User: The target is an SgcJ/EcaC family oxidoreductase from a Chloroflexota bacterium.

Target sequence: MGCSFPGADISTKGGTRLTRVSSPSSMAPVPRKETQMPARTPEEVDALFEKALNAGDLEGLVALYEPDATLIPQPGQEAKGRDAIRQALTPMLAGKAQIDLKVERTVRSGEDLAATYGVWTMKAGDQEMSGKTIEVVRRQPDGTWLFVIDDPFARGS

Starting minibinder: SEEQLRTTVKFFAENGELSFFVVPGIKELIKELGFEKFEEVVKEEIEELEELEEESEEDEEERRRYRRMKRRLRRLLKEMRELMSQ

Co-folded model of the target and the binder:
Amino acid sequence: MGCSFPGADISTKGGTRLTRVSSPSSMAPVPRKETQMPARTPEEVDALFEKALNAGDLEGLVALYEPDATLIPQPGQEAKGRDAIRQALTPMLAGKAQIDLKVERTVRSGEDLAATYGVWTMKAGDQEMSGKTIEVVRRQPDGTWLFVIDDPFARGS
Amino acid sequence: SEEQLRTTVKFFAENGELSFFVVPGIKELIKELGFEKFEEVVKEEIEELEELEEESEEDEEERRRYRRMKRRLRRLLKEMRELMSQ
């Protein structure tokens, strides 16, 4: 099991606080057959997002984003990179948010880039929201698809 | 979990009320961990922000950001305390 890197001063014990813990998600000690398949189409990225969110699977959600992807967690705000995206998604899972997310339209640019246009409704506690997405997804070298830009609050309906 | 609470508190400090899902998350975490743990985490974060503000003497934009984050956390603590006093 990996600890924080020595001398990384990420612990409160060094007087410097990190807003993120170095989480070695790649260090799962015992492999289990994941029941979660990677996205094979642009639209499947949203389907996997819905499944992971509704299951409370934070690392499954973060894995749907490229390492340098940008999420718009609220209008006027950006979460860049997986660490920021994890932070932005954490409150939704803590609140046991549930989402209904449907892709309405897909526009491809060549074989490796697509924009998906979706609609969502999300509930958490007594609150409910809905919105329309514009999401850019990219095919990875292994043929799977990940978010590059995730804007659940895109302008224009 | 306490890790979720710390992350959620930091996220609230940075983003405030514009993140509609944060308050439900905080309420669920208070149910899970108790108000005392929530209060402890918020106060620790405020202390860290005070230190960061002091370390940022030469960057007035960062100092204003830290002060804003502290104000948000103090308001959050007050609001949640009021809810728990019923």
């Amino acid at each position: 099991m990996g600890c924080s890197f020595p001398g990384a001063d990420i612990s409160t014990k060094g007087g410097t606080r990190l807003t993120r813990v170095s989480s070695p998600s790649s260090m799962a000690p015992v492999p289990r057959k994941e029941t979660q398949m990677p996205a094979r189409t642009p639209e499947e990225v949203d389907a996997l997002f819905e499944k992971a969110l509704n299951a409370g699977d934070l690392e499954g959600l973060v894995a749907l984003y490229e390492p340098d992807a940008t999420l718009i967690p609220q209008p006027g705000q950006e979460a860049k990179g997986r660490d920021a995206i994890r932070q932005a998604l954490t409150p939704m899972l803590a609140g046991k948010a549930q989402i209904d997310l449907k892709v309405e339209r897909t526009v491809r640019s060549g074989e490796d880039l697509a924009a998906t246009y979706g609609v969502w409704t999300m509930k958490a506690g007594d609150q409910e929201m809905s919105g329309k997405t514009i999401e850019v997804v990219r095919r990875q070298p292994d043929g799977t698809w990940l978010f590059v830009i995730d804007d659940p609050f895109a302008r224009g309906s | 979990s306490e890790e979720q609470l710390r992350t959620t508190v930091k996220f609230f400090a940075e983003n405030g009320e514009l993140s509609f899902f944060v308050v439900p998350g905080i309420k669920e975490l208070i149910k899970e961990l108790g108000f005392e743990k929530f209060e402890e985490v918020v106060k620790e974060e405020i202390e860290e922000l005070e230190e960061l503000e002091e370390e940022s003497e030469e960057d007035e934009e960062e100092r204003r950001r830290y002060r804003r984050m502290k104000r948000r956390l103090r308001r959050l603590l007050k609001e949640m305390r009021e809810l728990m006093s019923q």

Advisor: All structures and outcomes here are computed, with each verdict resting on a predicted interface's score rather than an experiment.

User: What does F21A+P24F do to the starting binder?

Advisor: It is inferior by the score, so the start remains the reference. In the binder's second helix, F21 lies against the target's M92, M122, A124 and M129, while P24 meets A124 and Q127. Alanine would leave much of that hydrophobic patch uncovered, but the variant has no reliable placement, and either mutation could be responsible.

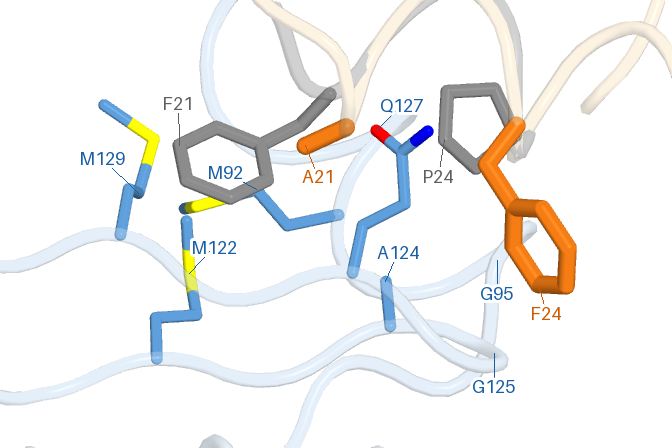
F21A+P24F near the target's M92, M122, A124 and M129, with old side chains gray, new ones orange and target residues blue. These views use one predicted model apiece and draw its polar contacts as dashes; the text follows the consensus of the predictions, so the two can differ.

User: And N15H+F21I?

Advisor: The modelled interaction gets much weaker. Binder N15, in the first helix, originally touches target Q77. Isoleucine keeps position 21 hydrophobic but may fit the methionines less well than a flat ring, though no dependable pose emerges to confirm this.

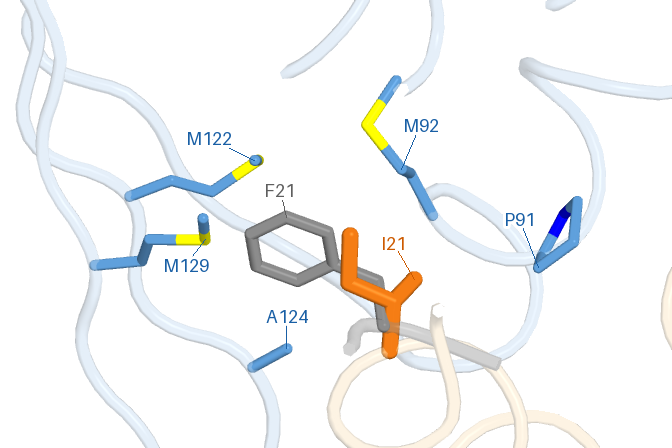
F21I with the target's P91, M92, M122, A124 and M129.

User: How about Q4V+F21L?

Advisor: This pair is predicted to be very damaging. Valine replaces a first-helix glutamine that rests on target T90, and leucine suits a helix but lacks the ring of F21. The new contacts are uncertain, although losing that ring is a common thread so far.

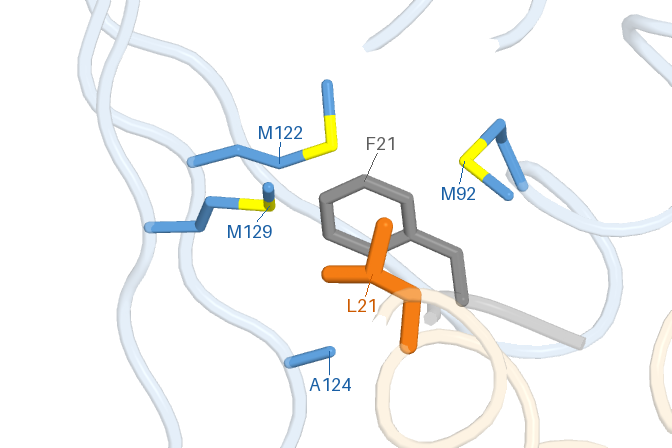
F21L with the target's M92, M122, A124 and M129.

User: What happens with Q4M+K10E?

Advisor: It is predicted to be tolerated, with no real gain, and is not kept. Binder M4 reaches beyond target T90 to L93 and A94, while position 10 makes no lasting contact with either charge. The binder also shifts, and its L18 loses a backbone hydrogen bond to target Q74, possibly offsetting the added contact.

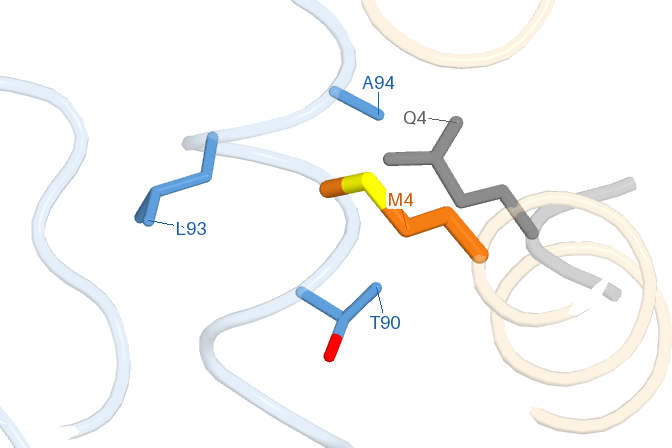
Q4M with the target's T90, L93 and A94.

User: Next, F11M+F20L?

Advisor: The score is essentially unchanged, and the reference stays. In the binder's first helix, M11 keeps the target's A88 and P91 but gives up Q87. In the second, L20 adds target M92 and F153 to M129. Binder F21 and E28 gain neighbors while L18 leaves target Q74, so this looks like an even trade.

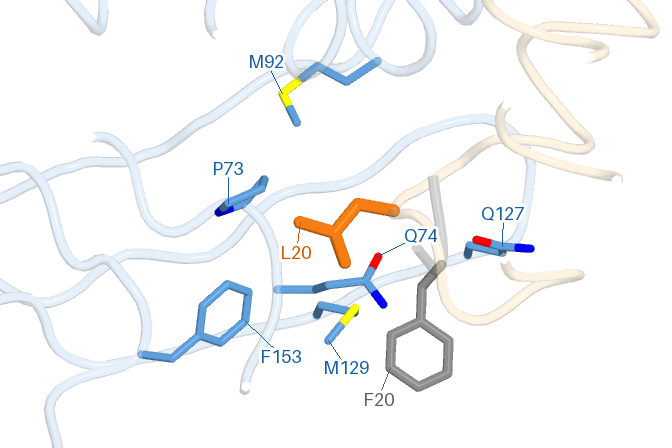
F20L with the target's M92, M129 and F153 among its surroundings.

User: What about N15G+G25A?

Advisor: The design is predicted to bind more weakly. Glycine removes the binder side chain beside target Q77, and alanine adds a methyl where the second helix only grazes target P91, A94 and G95. Without a trustworthy pose, contacts cannot explain the loss.

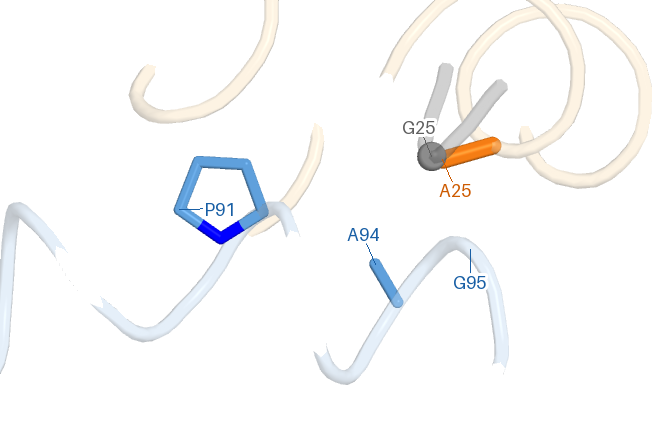
G25A with the target's P91, A94 and G95.

User: And K10P+E48T?

Advisor: The pair is computed to be neutral and is not adopted. Neither binder position, in the first and third helices, touches the target consistently before or after. Proline usually strains a helix, and the pose does move, but at no evident cost.

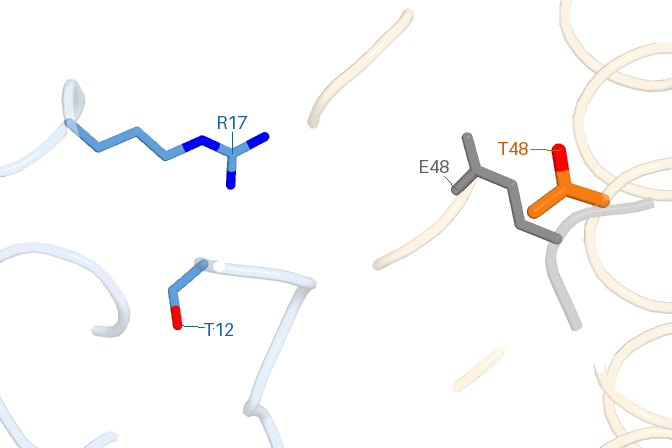
E48T with the target's T12 and R17.

User: How does E14R+L18E fare?

Advisor: It is computed to be strongly unfavorable. Binder E14 has no stable partner, whereas L18, in the loop after the first helix, leans on target Q74 and hydrogen-bonds to it through the backbone. Either the charge reversal or the new loop charge might disturb this region, but the variant cannot be placed reliably.

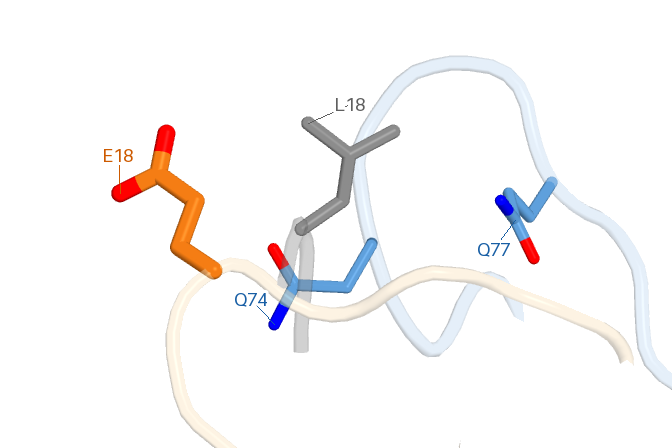
L18E, laid onto the earlier design's pose, with the target's Q74 and Q77.

User: What does Q4R+F21N give?

Advisor: A design far inferior by the score, again without a credible pose. Arginine puts a charge beside target T90, and asparagine offers a small polar group to the methionines that binder F21 covered. The latter seems the poorer match, though the two are not separated.

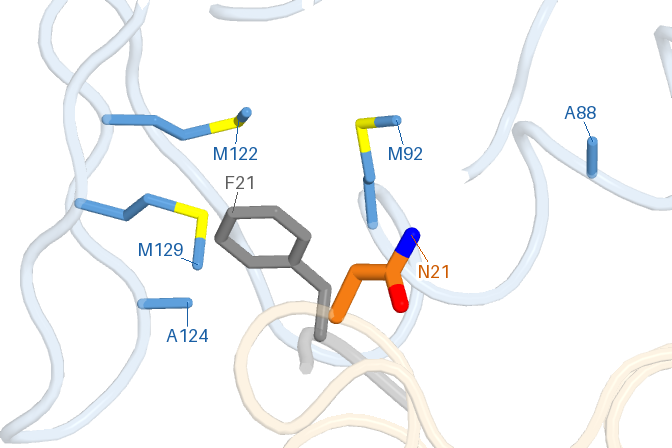
F21N with the target's A88, M92, M122, A124 and M129.

User: And P24Q+G25A?

Advisor: The modelled interaction gets much stronger, and this becomes the reference. Binder Q24 keeps target A124 but loses Q127, while A25 settles against target P91 and A94. Binder F11 gains target P73 and F20 gains A124 and E128, though L18 and V22 lose their contacts.

Replacing proline and glycine plausibly steadies the second helix. Since G25A also appears in a losing pair, its value may depend on its partner, and neither mutation earns the credit alone.

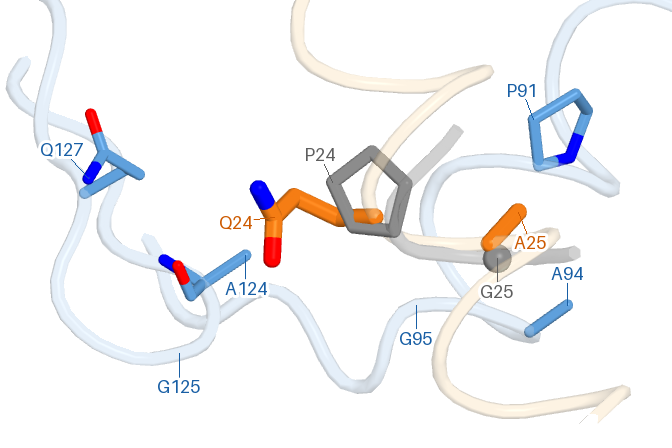
P24Q+G25A with the target's P91, A94, G95, A124, G125 and Q127.

User: On that reference, what does T7Q+F21H do?

Advisor: It is predicted to bind far more weakly. Binder T7 sat against target Q87 and T90, whereas Q7 just brushes T90. H21 retains target M92 and M122 and adds P91 but loses M129, so a smaller, more polar ring may be a poor substitute. Binder Q4 and F11 also lose target T90 and P73, respectively.

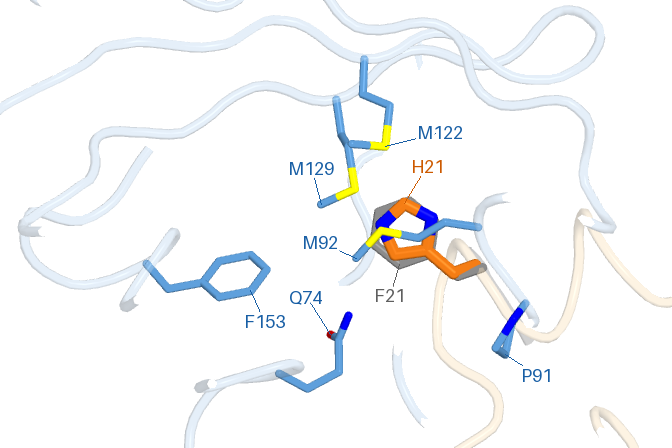
F21H with the target's P91, M92, M122 and M129 among its surroundings.

User: What about T7S+L29W?

Advisor: This is predicted to be highly damaging. Binder S7, lacking threonine's methyl, no longer holds target Q87 or T90. In the second helix, W29 reaches only target A94, as leucine did. Binder F21 and V22 pick up target P91, but Q4, T8 and F11 each lose a contact. That suggests a loosened first helix, though tryptophan's bulk may contribute.

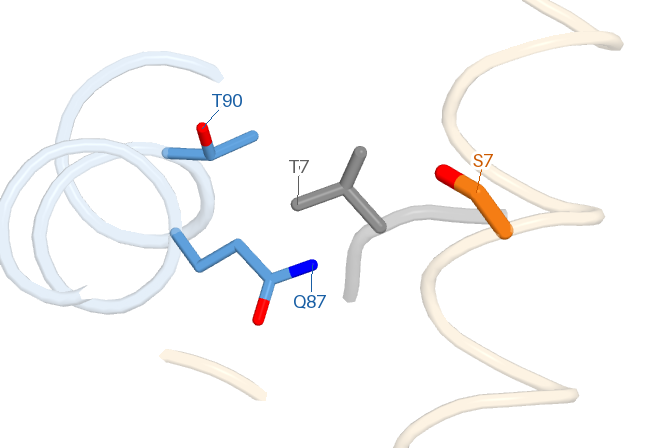
T7S with the target's Q87 and T90.

User: And N15G+E17Y?

Advisor: It is superior by the score and becomes the reference. Binder G15 gives up asparagine's contact and backbone hydrogen bond with target Q77, now only skimming Q74 and Q77. In the binder's loop, Y17 rests against target Q74, which glutamate hardly reached. The ring may supply useful surface, but N15G has now accompanied both a loss and a gain, and neither mutation is isolated.

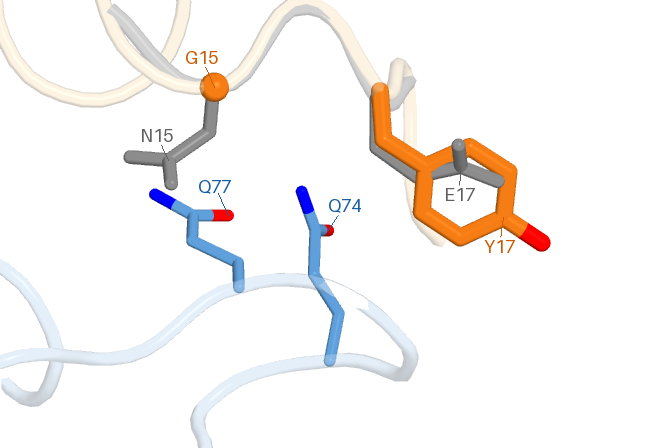
N15G+E17Y with the target's Q74 and Q77, the old binder laid onto the new pose.

User: How does F21I+E62L compare?

Advisor: The modelled interaction is much weaker. Binder F21 now contacts target M92, W120, M122 and M129, whereas I21 loses W120 and M129 and picks up A124. The pose shifts, and new contacts from binder Y17 and Q24 do not compensate. Position 62, in the binder's fourth helix, has no persistent contact either way, so the missing ring is the likelier cause.

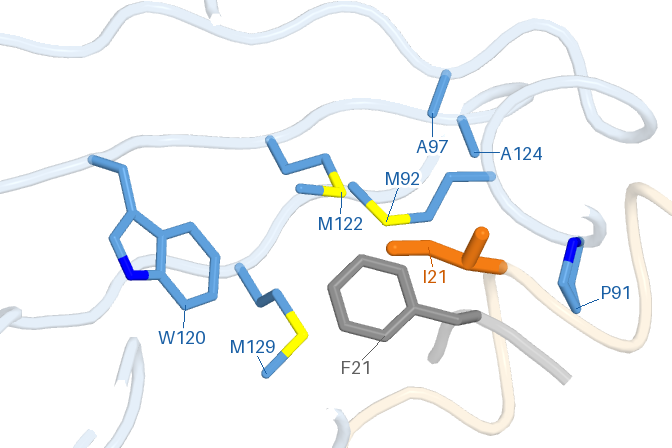
F21I with the target's M92, W120, M122, A124 and M129 among its surroundings.

User: And Q4M+K10Q?

Advisor: It is predicted to be tolerated but no better, so the reference stands. Binder M4 adds target L93 to T90 and A94, and Q10 reaches target F5. As with the earlier Q4M pair, more contact brings no computed advantage.

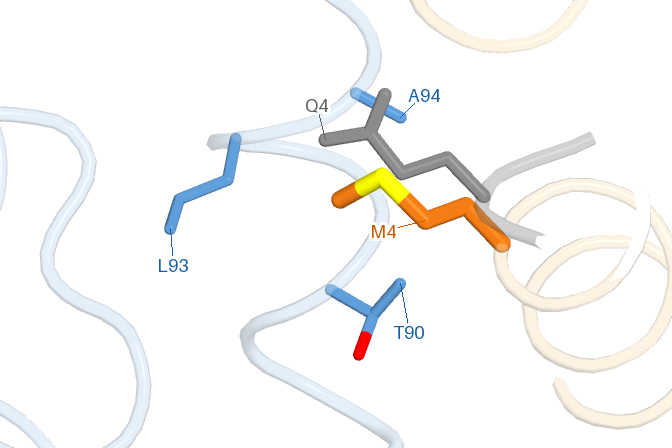
Q4M with the target's T90, L93 and A94.

User: Which design is best overall, and what does this target want?

Advisor: The best carries N15G+E17Y+P24Q+G25A and is predicted to bind far more tightly than the start, with a confidently modelled interface.

Its sequence: SEEQLRTTVKFFAEGGYLSFFVVQAIKELIKELGFEKFEEVVKEEIEELEELEEESEEDEEERRRYRRMKRRLRRLLKEMRELMSQ

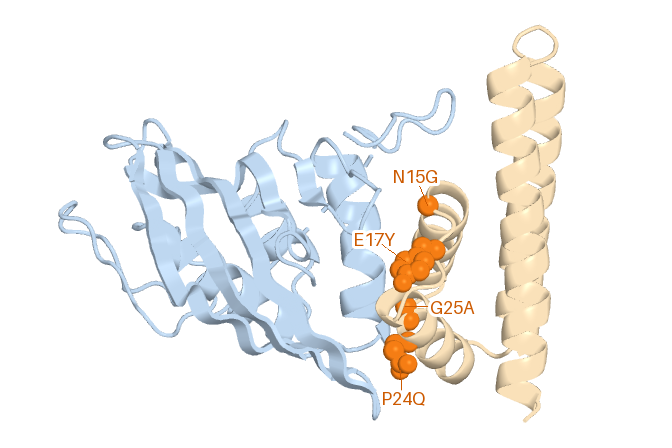
The final complex, with the target pale blue, the binder pale orange and side chains that differ from the start as orange spheres.

The predictions favor a large hydrophobic ring at binder position 21, against the target's M92, W120, M122 and M129. Every design replacing F21 fares worse, although each carries a second mutation.

Along the target helix from Q87 to G95, they favor keeping the binder's compact T7 against Q87 and T90, with T8 and F11 on P91, and A25 and L29 on A94. Binder positions 11 and 20 appear to accept other hydrophobic side chains, with F20 covering the target strands around A124 and M129. The favored pairs are Q24 with A25, replacing helix-breaking residues, and G15 with an aromatic Y17 beside target Q74.

The predictions argue against small, aliphatic or polar replacements for F21, and against the pairs that alter T7, enlarge L29 or put a charge at binder position 18. Extra contacts from binder positions 4 and 10 offer no predicted gain.